The target was a thioredoxin-like fold domain-containing protein from Bacillota.

Target sequence: MSEKLVVDILTLDAVQCAACQYMLEAVTALPENVRQHIQYKEWNIKGPEGINKFLEYKARVLPTIVINGDIVFESIIPMYEELLDALAARAPDVLKTEIEKVRTTE

Starting nanobody, numbered sequentially along the chain: EVQLVESGGGLVQAGGSLRLFCAASGFILSEYLTAWLRQAPGKRREWVALIYEDGEIIYADSVKDRFTISRDNAKNTVSLQMNSLKPEDTAIYFCARFSTSEDTLWGQGTQVTVSS

Folding the sequences together gives this model.
């Protein structure tokens, strides 16, 4: 049931962190057929849960993308294809198929 | 050398007060998001109070109205005034600096023990 790929985006607020905003936008701009197979959430360190996630994942810089518990991108906003590659590497078969569709139609 | 050093911890009776200090060296503290956090034995480290570059302040619900964070830019320090202390406030208290371009900087921590 919880077979969606978990993507956590650790951020500061957008006023103080343009890179955080761009990293969040990289995930939210994914095609719908891909996004429906991921469970993503922004964890802003302004809130208690965001700092707790930062500590839980042993993150060291912001923004950071964590996919299924693995820190994958730190402080650098991934190119679209890099984000797709990182998702595909960790994805269940159904999501891998949807990613392949996106690449072949564009 | 870039560092944060906490001080002011100690043993205090429930209902008492303590003031913690965090001194920064090697960087300008007001250019960063700074936090006080704490860790009780056997528990995860949790945030207590945040102060932003522009001076905006946010407190954890558990300490709101009892704790006050403040920053002295001339001394390059952040402090935490802790009033109405409870045994549940017993923890090692850390200050931290968060950044988008450098690793998070942590102090070594200062012990606060609140006796009932």
């Amino acid at each position: 049931m919880s077979e969606k790929l978990v993507v956590d985006i650790l951020t500061l607020d957008a006023v103080q962190c343009a890179a955080c905003q761009y990293m969040l936008e990289a995930v939210t701009a994914l095609p719908e057929n891909v996004r429906q197979h991921i469970q993503y959430k922004e964890w802003n360190i302004k809130g208690p849960e965001g700092i707790n996630k930062f500590l839980e994942y042993k993150a060291r810089v912001l923004p950071t993308i964590v996919i299924n518990g693995d820190i994958v991108f730190e402080s650098i906003i991934p190119m679209y294809e890099e984000l797709l590659d990182a998702l595909a590497a960790r994805a269940p078969d159904v999501l891998k198929t949807e990613i392949e569709k996106v690449r072949t139609t564009e | 050398e870039v560092q944060l050093v906490e001080s002011g911890g100690g043993l205090v009776q429930a209902g008492g007060s303590l003031r913690l200090f965090c001194a920064a060296s090697g960087f300008i503290l007001s250019e960063y998001l700074t936090a006080w956090l704490r860790q009780a034995p056997g528990k995860r480290r949790e945030w207590v109070a945040l102060i932003y570059e522009d001076g905006e302040i946010i407190y954890a619900d558990s300490v709101k109205d009892r704790f006050t964070i403040s920053r002295d830019n001339a001394k390059n320090t952040v402090s935490l005034q802790m009033n109405s202390l409870k045994p549940e406030d017993t923890a090692i208290y850390f200050c931290a600096r968060f950044s988008t371009s450098e690793d998070t900087l942590w102090g070594q921590g200062t012990q606060v023990t609140v006796s009932s």

Every statement about binding rests on a computed assessment of a predicted structure, and nothing was measured.

The first step, p.Phe98Lys, replaced a CDR3 ring that lay against target Ile45 and Phe54. The variant ranked lower, so the starting design remained the parent sequence, the best so far and the basis for the next edit. No reliable binding pose emerged, plausibly because a charged amine suited this hydrophobic patch poorly.

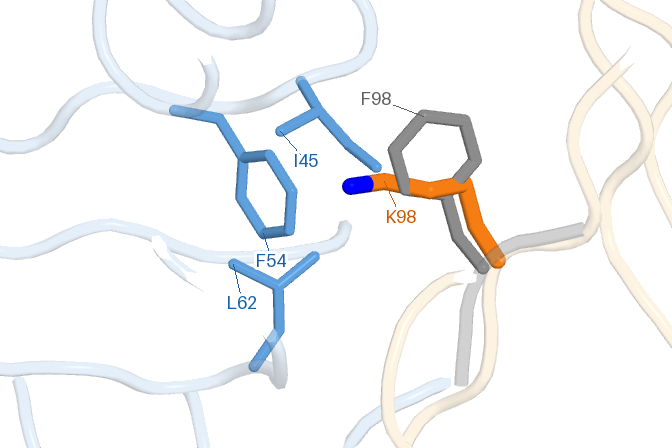
The p.Phe98Lys edit laid onto the parent pose, with the old side chain gray, the new one orange, and target Ile45, Phe54 and Leu62 blue. Throughout, dashed lines are the polar contacts of just the one model drawn; only those that persist from model to model count as bonds in the text.

The edit p.Asp54Ile changed a CDR2 residue with no persistent target contact. Predicted affinity was essentially unchanged, and the edit was not kept. Isoleucine found no steady partner either, suggesting that this side chain contributed little to the interface.

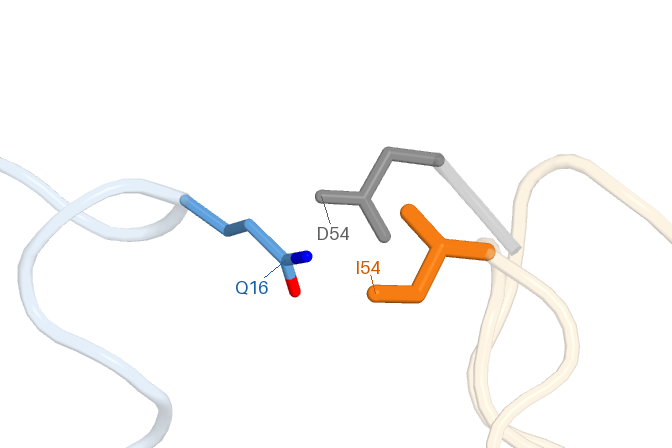
The p.Asp54Ile edit with target Gln16.

In CDR1, p.Leu33Lys replaced a leucine resting on target Ile45. This was predicted to weaken binding, and leucine stayed. The nanobody could not be placed with confidence; as at position 98, a charge had probably disrupted a nonpolar contact.

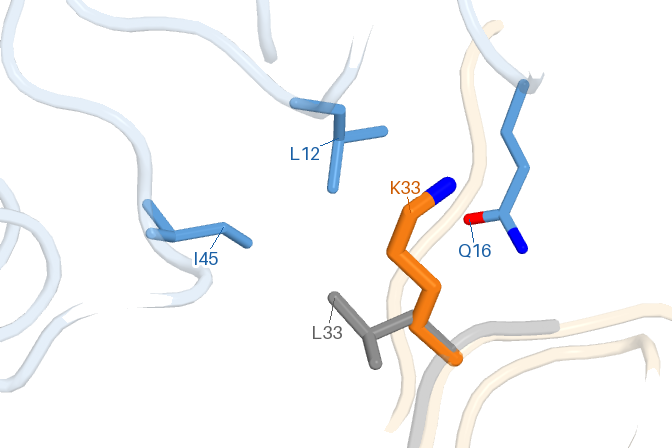
The p.Leu33Lys edit laid onto the parent pose, with target Leu12, Gln16 and Ile45.

The next step, p.Tyr52Phe/p.Glu56Leu, altered a CDR2 tyrosine lying against target Lys46 and a glutamate with no steady partner. The pair was inferior by the score and was discarded. Without a dependable pose, the effect could not be traced to particular contacts, and either the lost hydroxyl or the replaced glutamate might have been responsible.

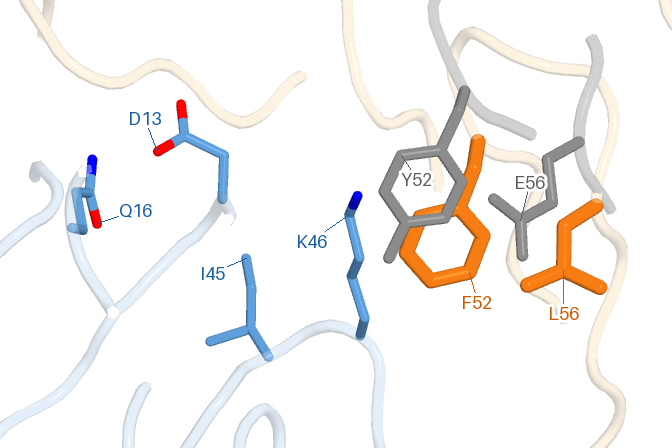
The p.Tyr52Phe/p.Glu56Leu edits with target Asp13, Gln16, Ile45 and Lys46.

In CDR3, p.Phe98Trp/p.Thr100Pro changed the ring on target Ile45 and Phe54, together with a threonine that touched target Leu12, Cys17 and Leu62 and hydrogen-bonded through its backbone to Ser75. The modelled interface improved greatly, and this variant became the parent sequence.

Trp98 kept the ring's contacts and added target Leu62, while Pro100 retained those with Leu12 and Cys17. The backbone hydrogen bond to target Leu62 moved from binder Ser99 to Ser101, and binder Asp103 and Thr104 lost their packing against target Arg60 and Phe54, respectively. Proline restricts the backbone and may have reshaped the loop, but this step alone could credit neither edit.

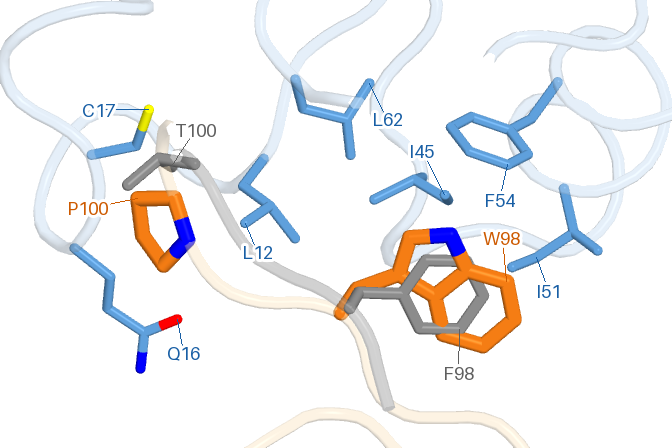
The p.Phe98Trp/p.Thr100Pro edits with target Leu12, Cys17, Ile45, Phe54 and Leu62.

The edit p.Ser101Leu replaced the serine whose backbone now bonded to target Leu62. Predicted affinity was higher, and the edit was carried forward. Leucine preserved that bond and settled against target Ala19 and Ser75, while binder Leu33 gained contact with target Lys46. The larger nonpolar side chain probably covered surface that serine had left open.

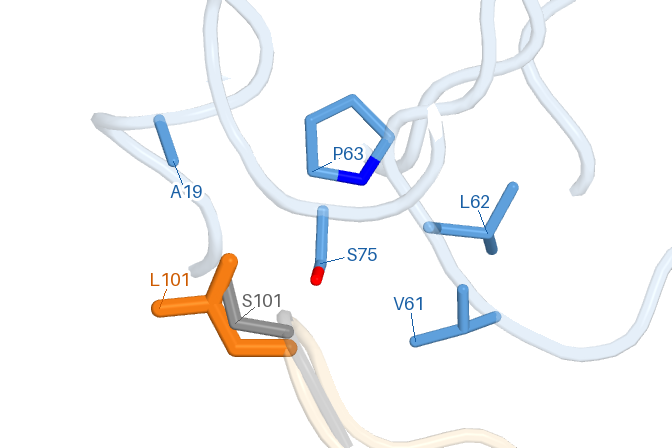
The p.Ser101Leu edit with target Ala19, Leu62 and Ser75.

Next, p.Pro100Glu exchanged the proline sitting against target Leu12 and Cys17. The design ranked lower, so proline was retained. Glutamate still touched target Cys17 and hydrogen-bonded to the backbone of Ala18 and Ala19, but the Leu12 contact disappeared, as did a hydrogen bond from binder Glu53 to target Gln16. The new bonds apparently did not repay the lost packing and the cost of removing water from a carboxylate.

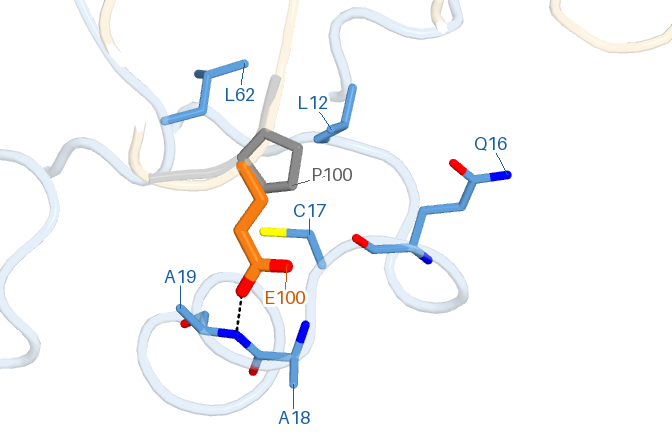
The p.Pro100Glu edit with target Leu12, Cys17, Ala18 and Ala19.

The step p.Leu33Arg/p.Leu101Phe replaced two leucines, the first touching target Ile45 and Lys46, the second touching Ala19 and Ser75 and backbone-bonded to Leu62. Predicted affinity was far lower, and neither edit was kept. No trustworthy pose was obtained. The earlier lysine result made a positive charge at position 33 suspect, although phenylalanine may also have contributed.

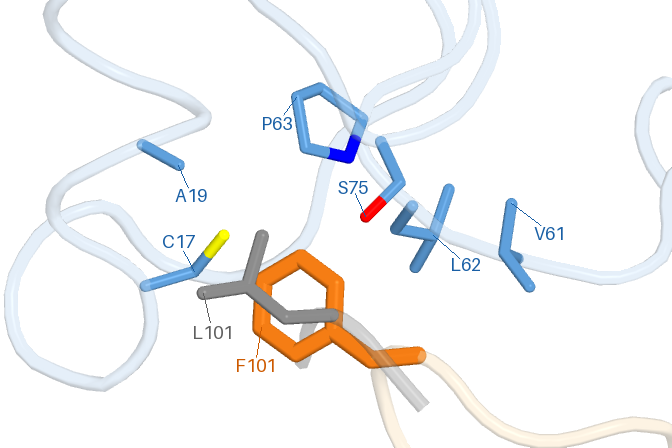
The p.Leu101Phe edit with target Ala19, Leu62 and Ser75.

With p.Leu101Tyr, only the leucine against target Ala19 and Ser75 changed. The variant was inferior by the score and was set aside. Tyrosine kept the bond to target Leu62, touched Cys17, Ala19 and Pro63, and formed hydrogen bonds with Ala18, Ala19 and Ser75. Binder Trp98, Thr104 and Trp106 also gained packing. These contacts did not explain the outcome, a reminder that a busier interface need not be a better one.

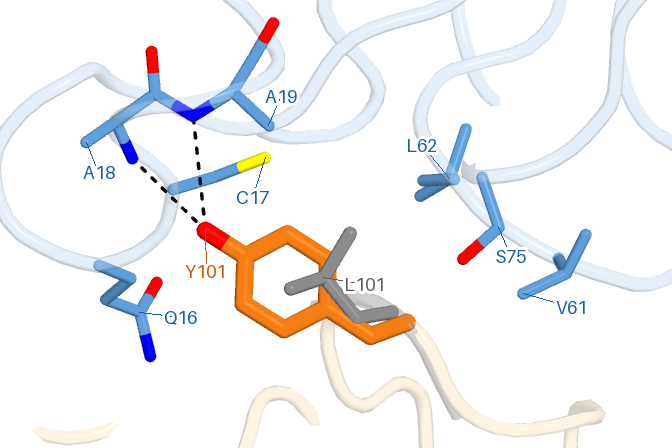
The p.Leu101Tyr edit with target Cys17, Ala18, Ala19, Leu62 and Ser75.

In CDR2, p.Leu50Met replaced a leucine in contact with target Ile51. The edit was predicted to strengthen binding and entered the parent sequence. Methionine reached target Lys46 as well as Ile51, and binder Trp98 also met Ile51, although binder Glu53 lost its hydrogen bond to target Gln16. A longer, unbranched side chain probably fitted this surface more closely.

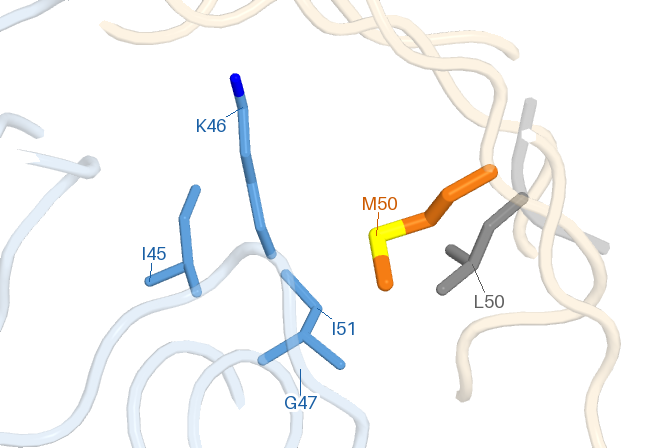
The p.Leu50Met edit with target Lys46 and Ile51.

The edit p.Glu53Thr changed a CDR2 glutamate that lay against target Gln16 and formed a salt bridge with Lys46. The modelled interface deteriorated, and glutamate stayed. Threonine only grazed Gln16, the bridge was gone, and binder Leu33 and Met50 lost contact with Lys46. A new salt bridge between binder Asp103 and target Arg60 apparently could not compensate.

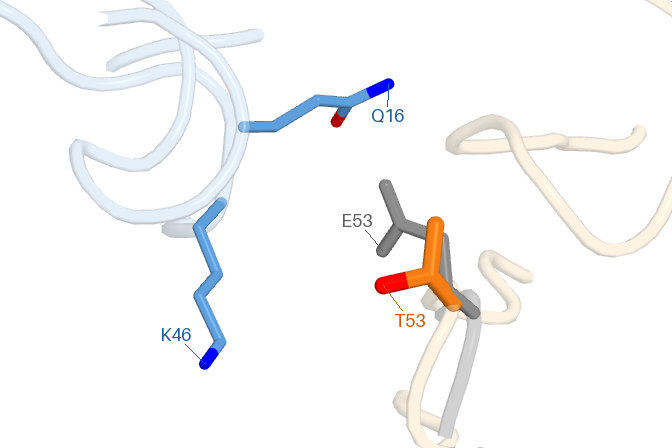
The p.Glu53Thr edit with target Gln16 and Lys46.

The step p.Glu102Val/p.Asp103Gly removed two CDR3 acids that only brushed target Arg60 and Val61. It ranked lower and was not adopted. The replacements made equally marginal contact, leaving the result unexplained by packing. Weaker long-range attraction to target Arg60, or a loop loosened by glycine, might have contributed.

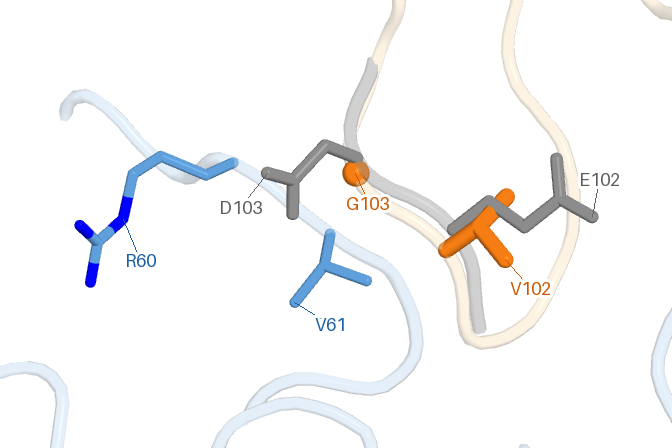
The p.Glu102Val/p.Asp103Gly edits with target Arg60 and Val61.

The edit p.Trp98Phe restored the original ring where tryptophan now touched target Ile45, Ile51 and Phe54. The ranking was about the same, and the parent sequence kept tryptophan. Phenylalanine made the same contacts, so either ring seemed adequate. This pointed to Pro100 as the main source of the earlier paired gain, though the surrounding sequence had since changed.

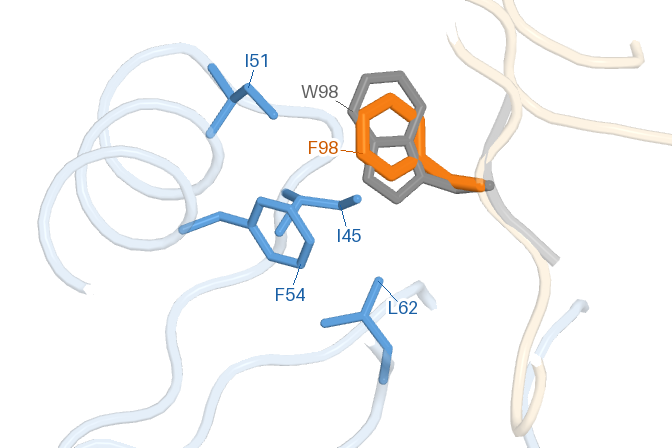
The p.Trp98Phe edit with target Ile45, Ile51 and Phe54.

With p.Glu53Asp, the acid touching target Gln16 and bridging to Lys46 was shortened by one methylene group. Predicted affinity was lower, and the edit was dropped. Aspartate hydrogen-bonded to Gln16 but made no bridge to Lys46, while binder Asp103 gained packing and a salt bridge with target Arg60. Charge alone seemed insufficient without glutamate's reach.

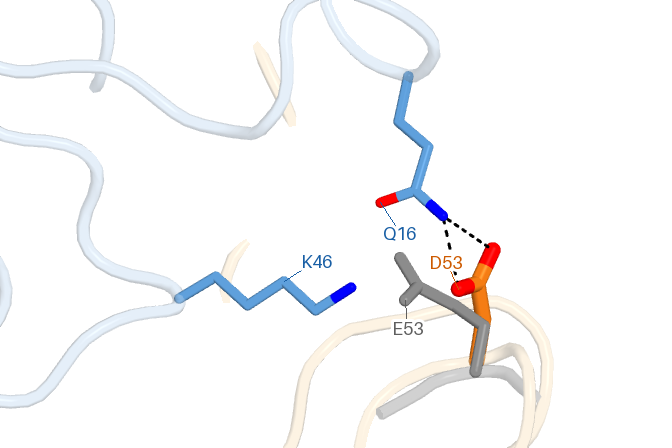
The p.Glu53Asp edit with target Gln16 and Lys46.

The edit p.Glu53Leu put a nonpolar residue in place of the same partner of target Gln16 and Lys46. It was predicted to weaken binding and was not retained. Leucine still lay against Gln16, but the salt bridge vanished, along with the contacts of binder Leu33 and Met50 with Lys46. Touching Gln16 was apparently not enough.

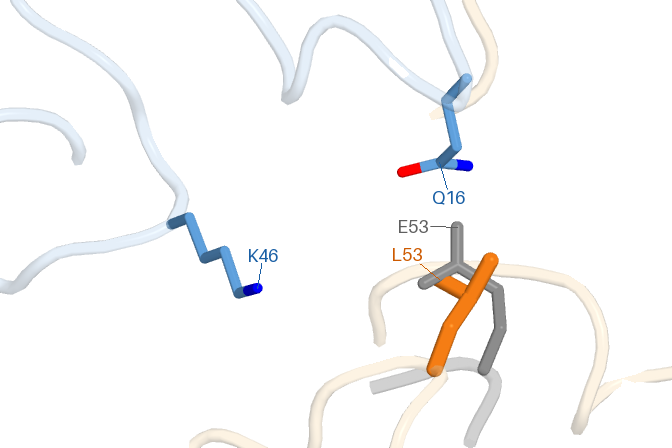
The p.Glu53Leu edit with target Gln16 and Lys46.

The step p.Glu53Trp exchanged that glutamate, beside target Gln16 and Lys46, for a large aromatic residue. The variant ranked lower, leaving the parent sequence unchanged. Tryptophan contacted target Asp13 and Gln16, and binder Asp54 took up a salt bridge with target Lys46, yet binder Leu33 and Met50 again lost that lysine. Neither added bulk nor a neighbouring bridge seemed to replace Glu53.

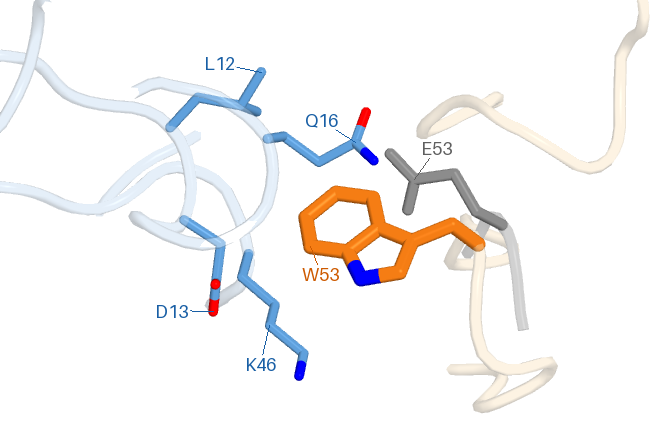
The p.Glu53Trp edit with target Asp13, Gln16 and Lys46.

The best design overall carried p.Leu50Met/p.Phe98Trp/p.Thr100Pro/p.Ser101Leu. It ranked far higher than the starting nanobody, and its interface was predicted with confidence.

Final sequence: EVQLVESGGGLVQAGGSLRLFCAASGFILSEYLTAWLRQAPGKRREWVAMIYEDGEIIYADSVKDRFTISRDNAKNTVSLQMNSLKPEDTAIYFCARWSPLEDTLWGQGTQVTVSS

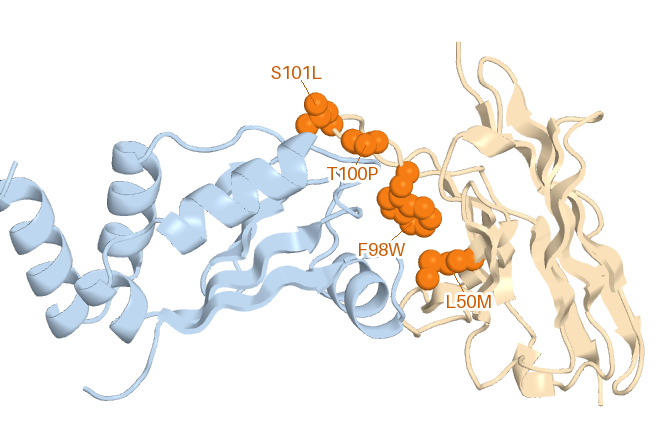
The final complex, with the target pale blue, the binder pale orange, and side chains that differ from the start as orange spheres.

The predictions favored a binder that covered the target's Ile45, Ile51 and Phe54 with nonpolar side chains: leucine at 33, methionine at 50, and tryptophan or phenylalanine at 98. In CDR3 they favored proline at 100 against target Leu12 and Cys17, and leucine at 101 against Ala19 and Ser75, with backbone hydrogen bonds from binder Leu101 and Thr104 to target Leu62 and Arg60. At position 53, glutamate outranked every alternative tried, probably because it had both the charge and the length to pair with target Lys46, whose backbone also hydrogen-bonded to binder Tyr52. Binder Leu37, Trp47 and Ile58 extended the modelled interface over target Pro48, Ile51, Asn52 and Leu55, but were never varied.

The predictions disfavored lysine at 33 or 98, glutamate at 100, tyrosine at 101, and the paired replacement of the acids at 102 and 103 with valine and glycine. Close nonpolar packing around a well-placed salt bridge fared better than simply adding bulk or hydrogen bonds.